The target is the bacterial ribonuclease VapC: MSAKLVFVDTSAWIEYLNKTSHPAVKEVEESLMLNTAVTCKIVLAELLQGAKSEKEVELIKDLPSVVKVLEESPVVWQDAGLLANRLRKHGKTISLIDCYLAVLAKENKAAILTLDKHFEVIGNYI

The starting binder is a nanobody: QVQLQESGGGLVAAGGSLRLSCAASGNVDSIRRYGWYRQAPGKERELVASISSSGRTNYADSVKGRFTISRDNAKNTVYLAMASLKPEDTAVYYCAASGIIYLDFGEPLGGIYDYWGQGTQVTVSS

Structure prediction before any mutation:
Amino acid sequence: MSAKLVFVDTSAWIEYLNKTSHPAVKEVEESLMLNTAVTCKIVLAELLQGAKSEKEVELIKDLPSVVKVLEESPVVWQDAGLLANRLRKHGKTISLIDCYLAVLAKENKAAILTLDKHFEVIGNYI
Amino acid sequence: QVQLQESGGGLVAAGGSLRLSCAASGNVDSIRRYGWYRQAPGKERELVASISSSGRTNYADSVKGRFTISRDNAKNTVYLAMASLKPEDTAVYYCAASGIIYLDFGEPLGGIYDYWGQGTQVTVSS
Repeated sequence: MSAKLVFVDTSAWIEYLNKTSHPAVKEVEESLMLNTAVTCKIVLAELLQGAKSEKEVELIKDLPSVVKVLEESPVVWQDAGLLANRLRKHGKTISLIDCYLAVLAKENKAAILTLDKHFEVIGNYI
Repeated sequence: QVQLQESGGGLVAAGGSLRLSCAASGNVDSIRRYGWYRQAPGKERELVASISSSGRTNYADSVKGRFTISRDNAKNTVYLAMASLKPEDTAVYYCAASGIIYLDFGEPLGGIYDYWGQGTQVTVSS
């Protein structure tokens, strides 16, 4: 039985990389130990955007050596746009990027690990 | 840190009802999700119901239509209303809470829970 893939988003990576006391750190560590951690290029780009030092940049650039970087199907961005449109029609303003992450994780059968409350809202409409 | 305290367990005849309560204290603003687990003798602990910070609920198939999870944000309390109880519902019931969001599209009840109550016994007699 294969273990469940865990899509680690930017907010969870930040806690892990900063070694905070947040419960997400333990969960990220466990997904790395089990080889179930996945992410995507946009998350890696956001982490690089926020890096404060060359050492942090090198750590982030090395993440793909231990974390699978998901590839998107041809329809992921279209489905993300449709999801964002559906959310807006229900009065929910959710970024296109968060919708993209949700659609990408879903098509890869990964669970999302995050601190961002917007994903609870997304979960109700996806 | 978050502390959880359950109450409302007891002995009830089959077909009867009980309402469990779970009072949360401490850093309650950090909570993203509550769940009710149960563990019958000789069985693994299983999640039976969950409720997110946005109020969205999910239920295990075995309790759908009979159990209702709800929350009172003013009292920081989560409830499990149990109706049409069966002997198979006999278990220790645990309140759980999470400070992270774990969104599993294939297993809507799937989650990671960081805080646990001590449990309350529910016994359903035939």

Residues are numbered sequentially along each chain, not by an antibody scheme. The site centers on a target strand running from Ala111 to Thr114, together with Lys4 and helical stretches around Glu27, Ala105 and Glu120. The nanobody's CDR3 lies along this strand, while CDR1 and CDR2 approach Lys117, Glu120 and Asn124. All complexes described here are models, and every binding outcome is calculated from them rather than measured. Each mutant is built on the current lead, initially the starting nanobody, and compared with it.

The first mutant combines G99D and L103V, and its predicted binding is weaker. In the lead, Gly99 makes a backbone hydrogen bond to the target's His22, while Leu103 pairs backbones with the target's Ile112 and rests against that residue and Gly123. The shorter valine may fill this space less well, but the mutant cannot be placed reliably and either swap could be responsible.

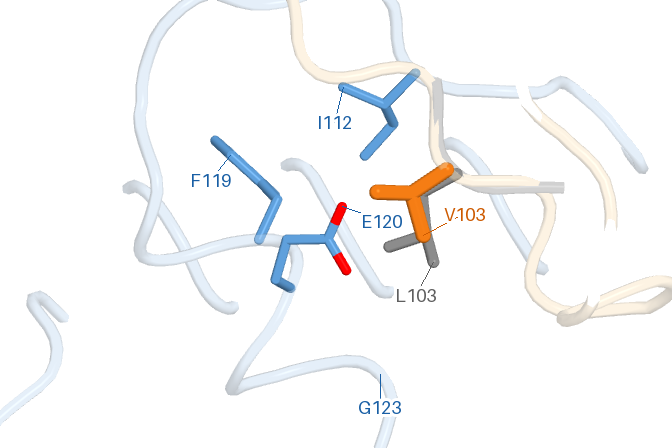
L103V near the target's Ile112, Phe119, Glu120 and Gly123, with the old side chain in gray, the new one in orange and target residues in blue. Only one of the repeated predictions is pictured each time, with dashes for its possible hydrogen bonds; the text goes by what most predictions agree on, which may be fewer bonds.

G110K is disfavored by the calculation. Neither glycine nor lysine keeps a hold on the target, and the neighboring Leu109 gains contact with the target's Lys4. The contacts do not explain the loss, though CDR3 may need glycine's flexibility here.

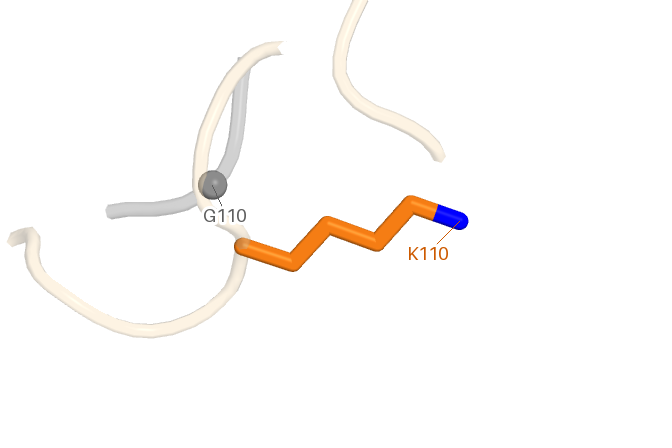
G110K, with the old binder laid onto the new pose and no target residue close enough to draw.

With L103D and F105W, predicted binding is far weaker. The lead's Phe105 nestles among the target's Ala102, Ala105, Lys106, Ile112 and Ile126, adjoining the patch that Leu103 covers. Aspartate would be costly to bury on this largely nonpolar surface and tryptophan might crowd it, but the model settles on no dependable arrangement in which to check either idea.

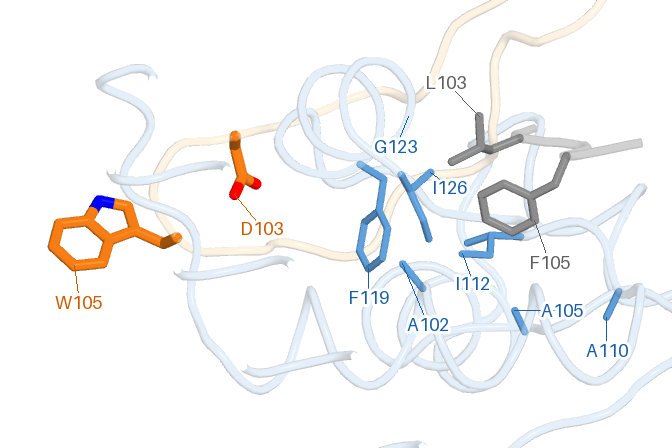
F105W and L103D laid onto the earlier design's pose, near the target's Ala102, Ala105, Ile112, Phe119 and Ile126.

I101V strengthens predicted binding and becomes the current lead. Valine keeps the backbone pairing with the target's Thr114 and the side-chain contacts with Thr114 and Glu120, but touches Phe119 instead of Lys117. Both side chains are branched and suit an extended strand, so the gain probably reflects a better fit for the smaller one.

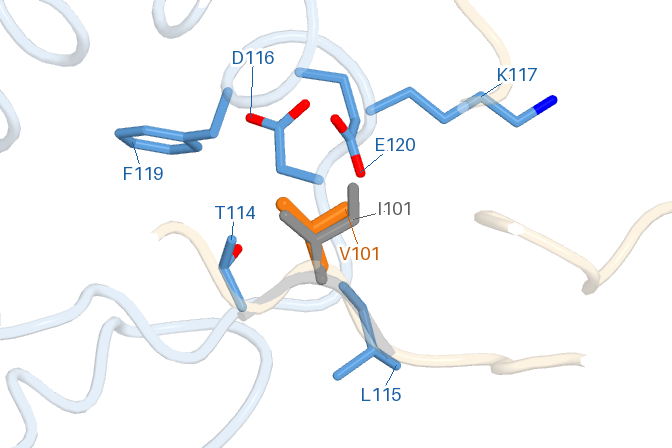
I101V beside the target's Thr114, Lys117, Phe119 and Glu120.

The calculation strongly disfavors R32A with V101F. Arg32 in CDR1 lies against the target's Lys117, despite their like charges, and hydrogen-bonds to the backbone of Leu115; alanine only grazes Glu120. Phe101 keeps the strand pairing and spreads onto the target's Leu115, Asp116 and Lys117, while the binder's Leu103 shifts from the target's Ile112 toward Phe119. The ring may disturb the seating of CDR3, although its effect cannot be separated from losing the arginine.

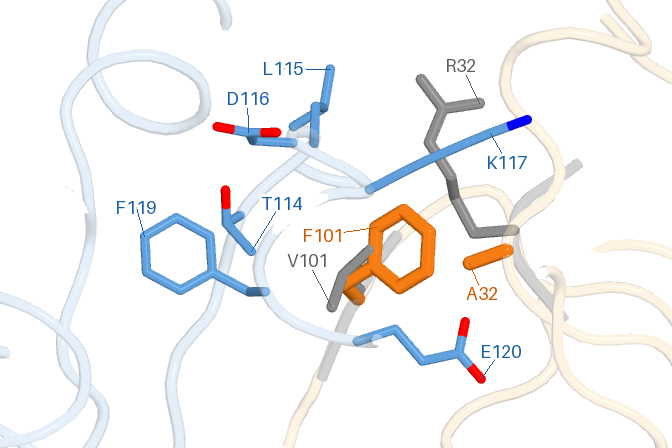
V101F and R32A around the target's Thr114, Leu115, Asp116, Lys117 and Glu120.

R32E with Y102H also gives much weaker predicted binding. Glutamate might seem a natural partner for the target's Lys117, but it cannot donate arginine's hydrogen bond to the Leu115 backbone. Histidine, meanwhile, replaces a larger ring that leans on the target's Ala111. The mutant's placement is too uncertain to show which matters.

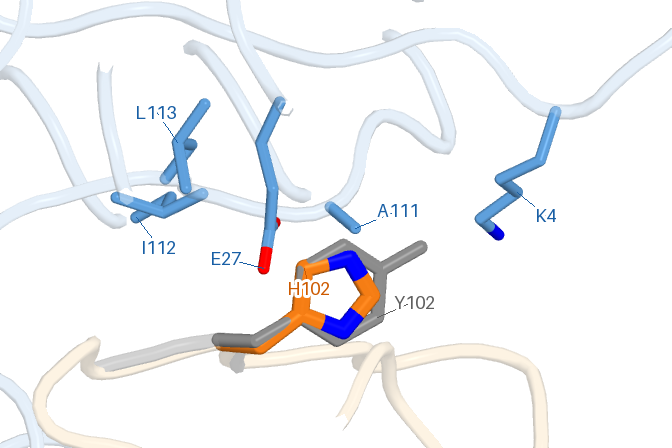
Y102H near the target's Lys4, Glu27, Ala111, Ile112 and Leu113.

L103G alone weakens predicted binding sharply, leaving no trustworthy model of the complex. Glycine could in principle still pair with the backbone of the target's Ile112, but it has no side chain to cover Ile112 and Gly123, and it loosens the strand. Leucine therefore appears to be an anchor, consistent with the earlier mutants carrying valine or aspartate here.

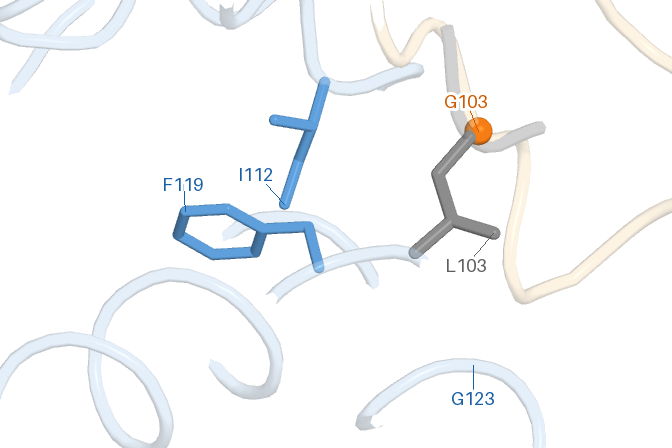
L103G beside the target's Ile112, Phe119 and Gly123.

S54A with G106D is favored, and both swaps pass into the current lead. In CDR2, Ser54's hydrogen bond to the target's Asn124 gives way to alanine's close contact with Glu120 and Val121. In CDR3, Asp106 forms a salt bridge with the target's Lys4, where glycine had no lasting contact. Either the nonpolar contact or the new charge pair could supply the gain.

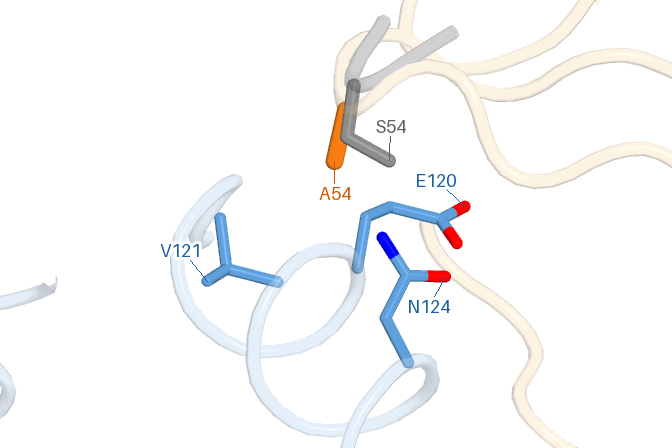
S54A against the target's Glu120, Val121 and Asn124.

Predicted binding falls with D104E. Asp104 forms a salt bridge with the target's Lys4 and sits against Ala111, whereas glutamate merely brushes both. The charge is unchanged, so the extra length probably misplaces the carboxylate. New contacts from Ala54 to the target's Asn124 and from Leu103 to its Phe119 do not compensate.

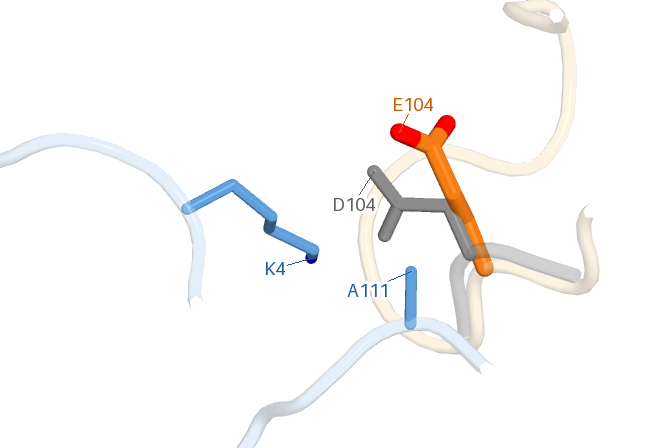
D104E beside the target's Lys4 and Ala111.

The mutant carrying R33Y and A54E is disfavored. Tyr33 makes no persistent contact in place of arginine's salt bridge to the target's Glu120, and Glu54 touches Val121 but no longer Glu120. Removing a positive charge and adding a negative one near this glutamate plausibly both hurt. Ser53 gains a hydrogen bond to Glu120, while Gly99 loses its bond to the target's His22.

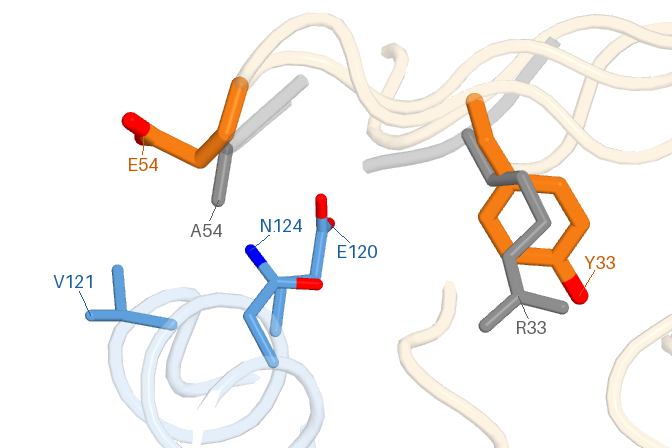
A54E and R33Y near the target's Glu120, Val121 and Asn124.

A54P together with D104E makes predicted binding far weaker. Proline retains contact with the target's Glu120 but not Val121, and Glu104 loses Lys4 altogether. Ser52 and Arg56 also give up contacts with the target's Glu120 and Asn124, respectively. The drop exceeds that of D104E alone, suggesting that proline's rigid backbone adds a penalty in CDR2.

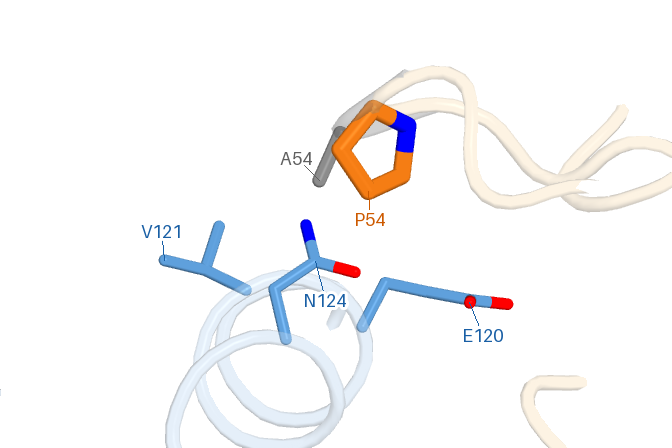
A54P beside the target's Glu120, Val121 and Asn124.

I31V with D104N leaves predicted binding essentially unchanged, and the lead is retained. Val31 gives up only a glancing contact with the target's Lys117. Asn104 stays against the target's Ala111 and replaces the Lys4 salt bridge with a hydrogen bond. Set beside the glutamate result, this suggests that length matters more than charge at position 104, at least with Asp106 nearby.

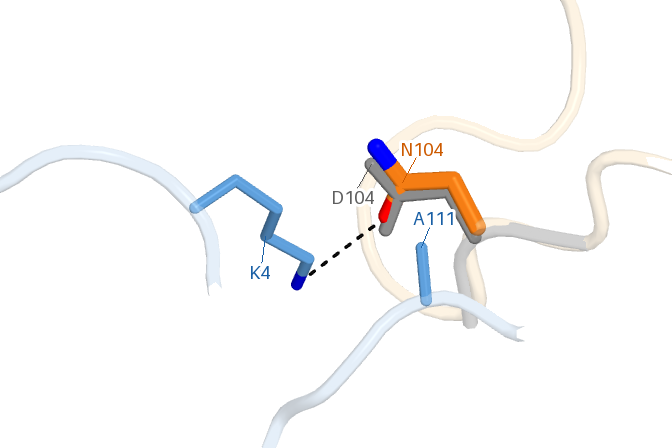
D104N beside the target's Lys4 and Ala111.

The calculation disfavors I100T with D106G. Ile100 contacts the target's Pro23, Ala24 and Leu113; threonine leaves Pro23 and hydrogen-bonds to Glu27, bringing a polar group onto a mostly nonpolar patch. Gly106 forfeits the salt bridge to the target's Lys4, and Arg33 loses its bridge to Glu120. The new hydrogen bond apparently cannot offset these combined losses.

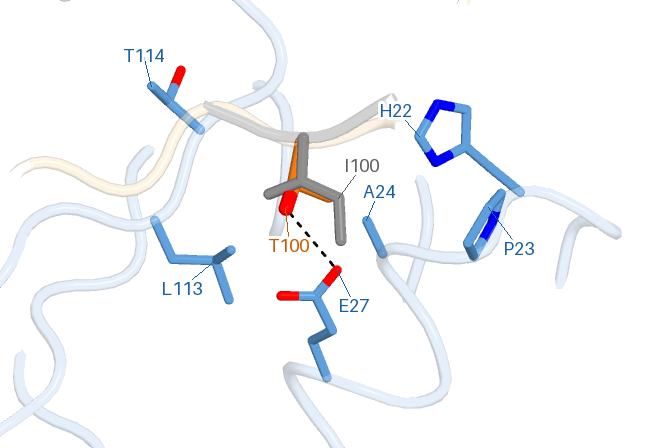
I100T among the target's Pro23, Ala24, Glu27 and Leu113.

G99E yields stronger predicted binding and is adopted as the current lead. Glycine's backbone hydrogen bond to the target's His22 is exchanged for contact between glutamate and Pro23. No salt bridge appears, so the benefit may come from covering the proline or steadying CDR3. The earlier aspartate here came with L103V and offers no clean comparison.

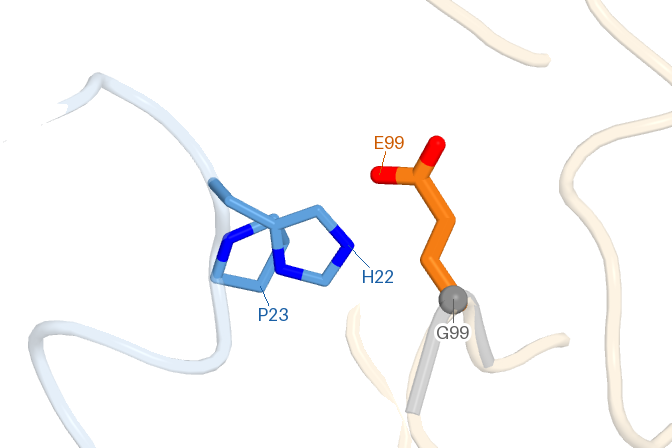
G99E near the target's His22 and Pro23.

I100V with Y102R is favored, and the current lead takes on both. Val100 keeps the target's Pro23 and Ala24 while trading Leu113 for Glu27. Arg102 leaves tyrosine's contact with Ala111 to form a salt bridge with Glu27, and Arg33 switches from Glu120 to that same glutamate. Elsewhere, Ser53 hydrogen-bonds to the target's Glu120, Glu107 engages its Lys4, and Arg32 loses the bond to its Leu115. Better charge pairing is a likely explanation, though neither swap is tested alone.

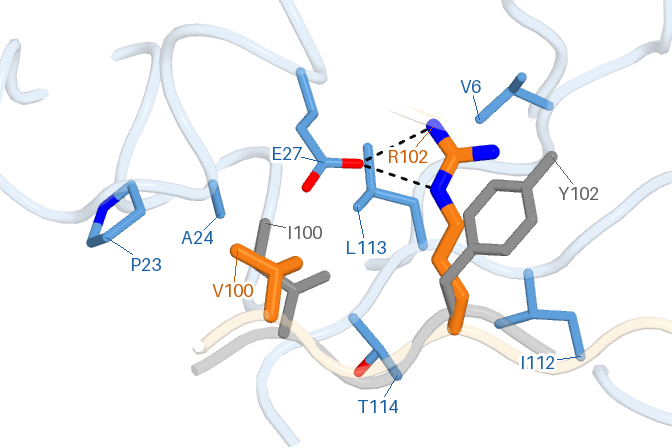
I100V and Y102R around the target's Pro23, Ala24, Glu27 and Leu113.

Reverting with V101I weakens predicted binding. Isoleucine preserves the pairing with the target's Thr114 and additionally reaches Leu115 and Lys117, while Glu107 loses its close fit against the target's Lys4. Valine is thus preferred in two different backgrounds, suggesting that extra bulk here is unhelpful even when it touches more of the target.

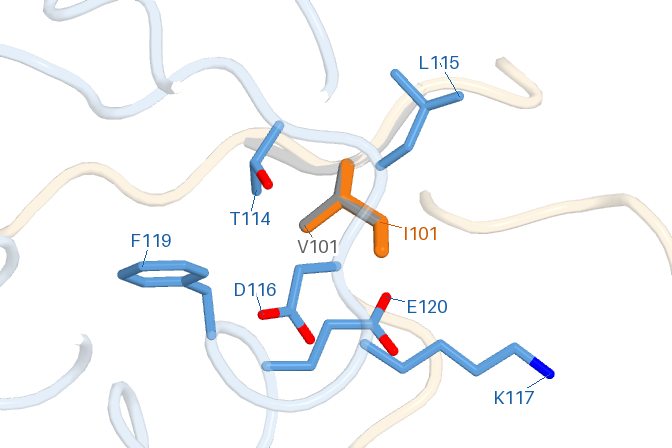
V101I beside the target's Thr114, Leu115, Lys117 and Glu120.

For S53Y, predicted binding is weaker. Serine hydrogen-bonds to the target's Glu120, whereas tyrosine only lies against it, presumably because its hydroxyl is carried too far out. Added contacts from Val100 to the target's Leu113 and from Arg102 to its Ala111 do not recover the loss.

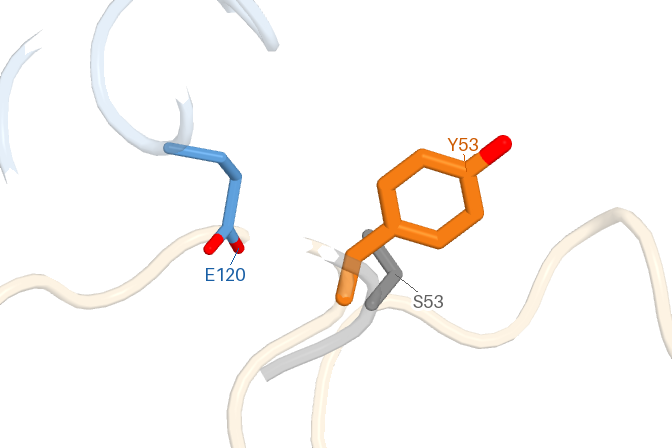
S53Y beside the target's Glu120.

R33K with E107D is disfavored, although both swaps conserve charge. Lys33 abandons arginine's salt bridge to the target's Glu27 and only skims Glu120, while Asp107 loses glutamate's hold on the target's Lys4. Ser53's hydrogen bond to Glu120 also disappears as neighboring contacts rearrange. Both replacements are shorter, so insufficient reach is a plausible cause.

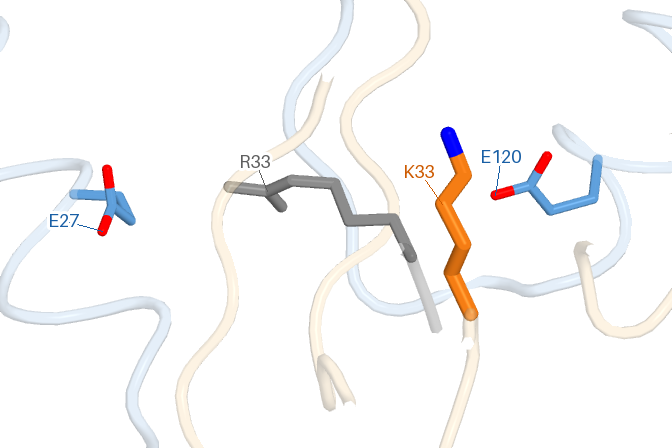
R33K near the target's Glu27 and Glu120.

The best design overall carries S54A, G99E, I100V, I101V, Y102R and G106D. Its predicted binding is far stronger than that of the starting nanobody, and its interface is modeled with confidence.

Its sequence is: QVQLQESGGGLVAAGGSLRLSCAASGNVDSIRRYGWYRQAPGKERELVASISSAGRTNYADSVKGRFTISRDNAKNTVYLAMASLKPEDTAVYYCAASEVVRLDFDEPLGGIYDYWGQGTQVTVSS

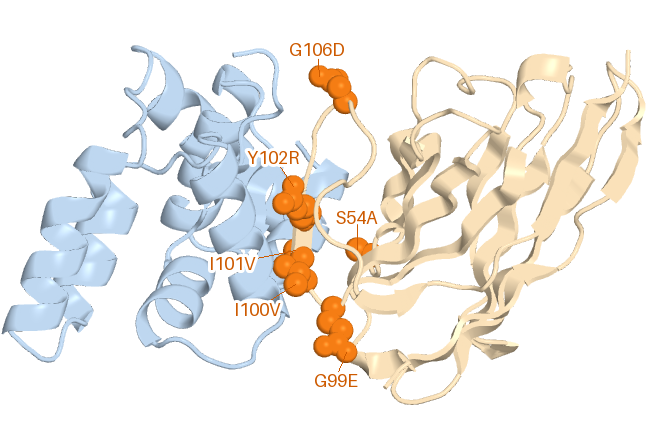
The whole final complex, with the target in pale blue, the binder in pale orange and side chains that differ from the start as orange spheres.

Against this target, the predictions favor a CDR3 strand that pairs with the backbone of Thr114 and Ile112 through binder positions 101 and 103. Position 101 does best with a compact valine, and 103 with leucine, the clearest anchor. Val100 and Phe105 cover largely nonpolar patches on either side, although swaps at these positions are only tested in combination.

Around this core, the favored design offers long positive side chains, Arg33 and Arg102, to the target's Glu27, and keeps Arg32 against its Lys117. The target's Lys4 is met by a short aspartate at 104, where asparagine seems tolerated, and by the longer Glu107. Glu99 and Asp106 each arrive with a predicted gain, though neither keeps a steady contact in the final model. In CDR2, the preference is for small residues near the target's Glu120, with a hydrogen-bonding serine at 53 and alanine at 54.

The calculations argue against stripping the side chain from 103, enlarging 53 or 101, lengthening 104 and placing lysine at 110. Less directly, they disfavor proline or glutamate at 54 and the replacement of either CDR1 arginine. Throughout, they appear to reward side chains of the right size and reach more than added contact or matching charge alone.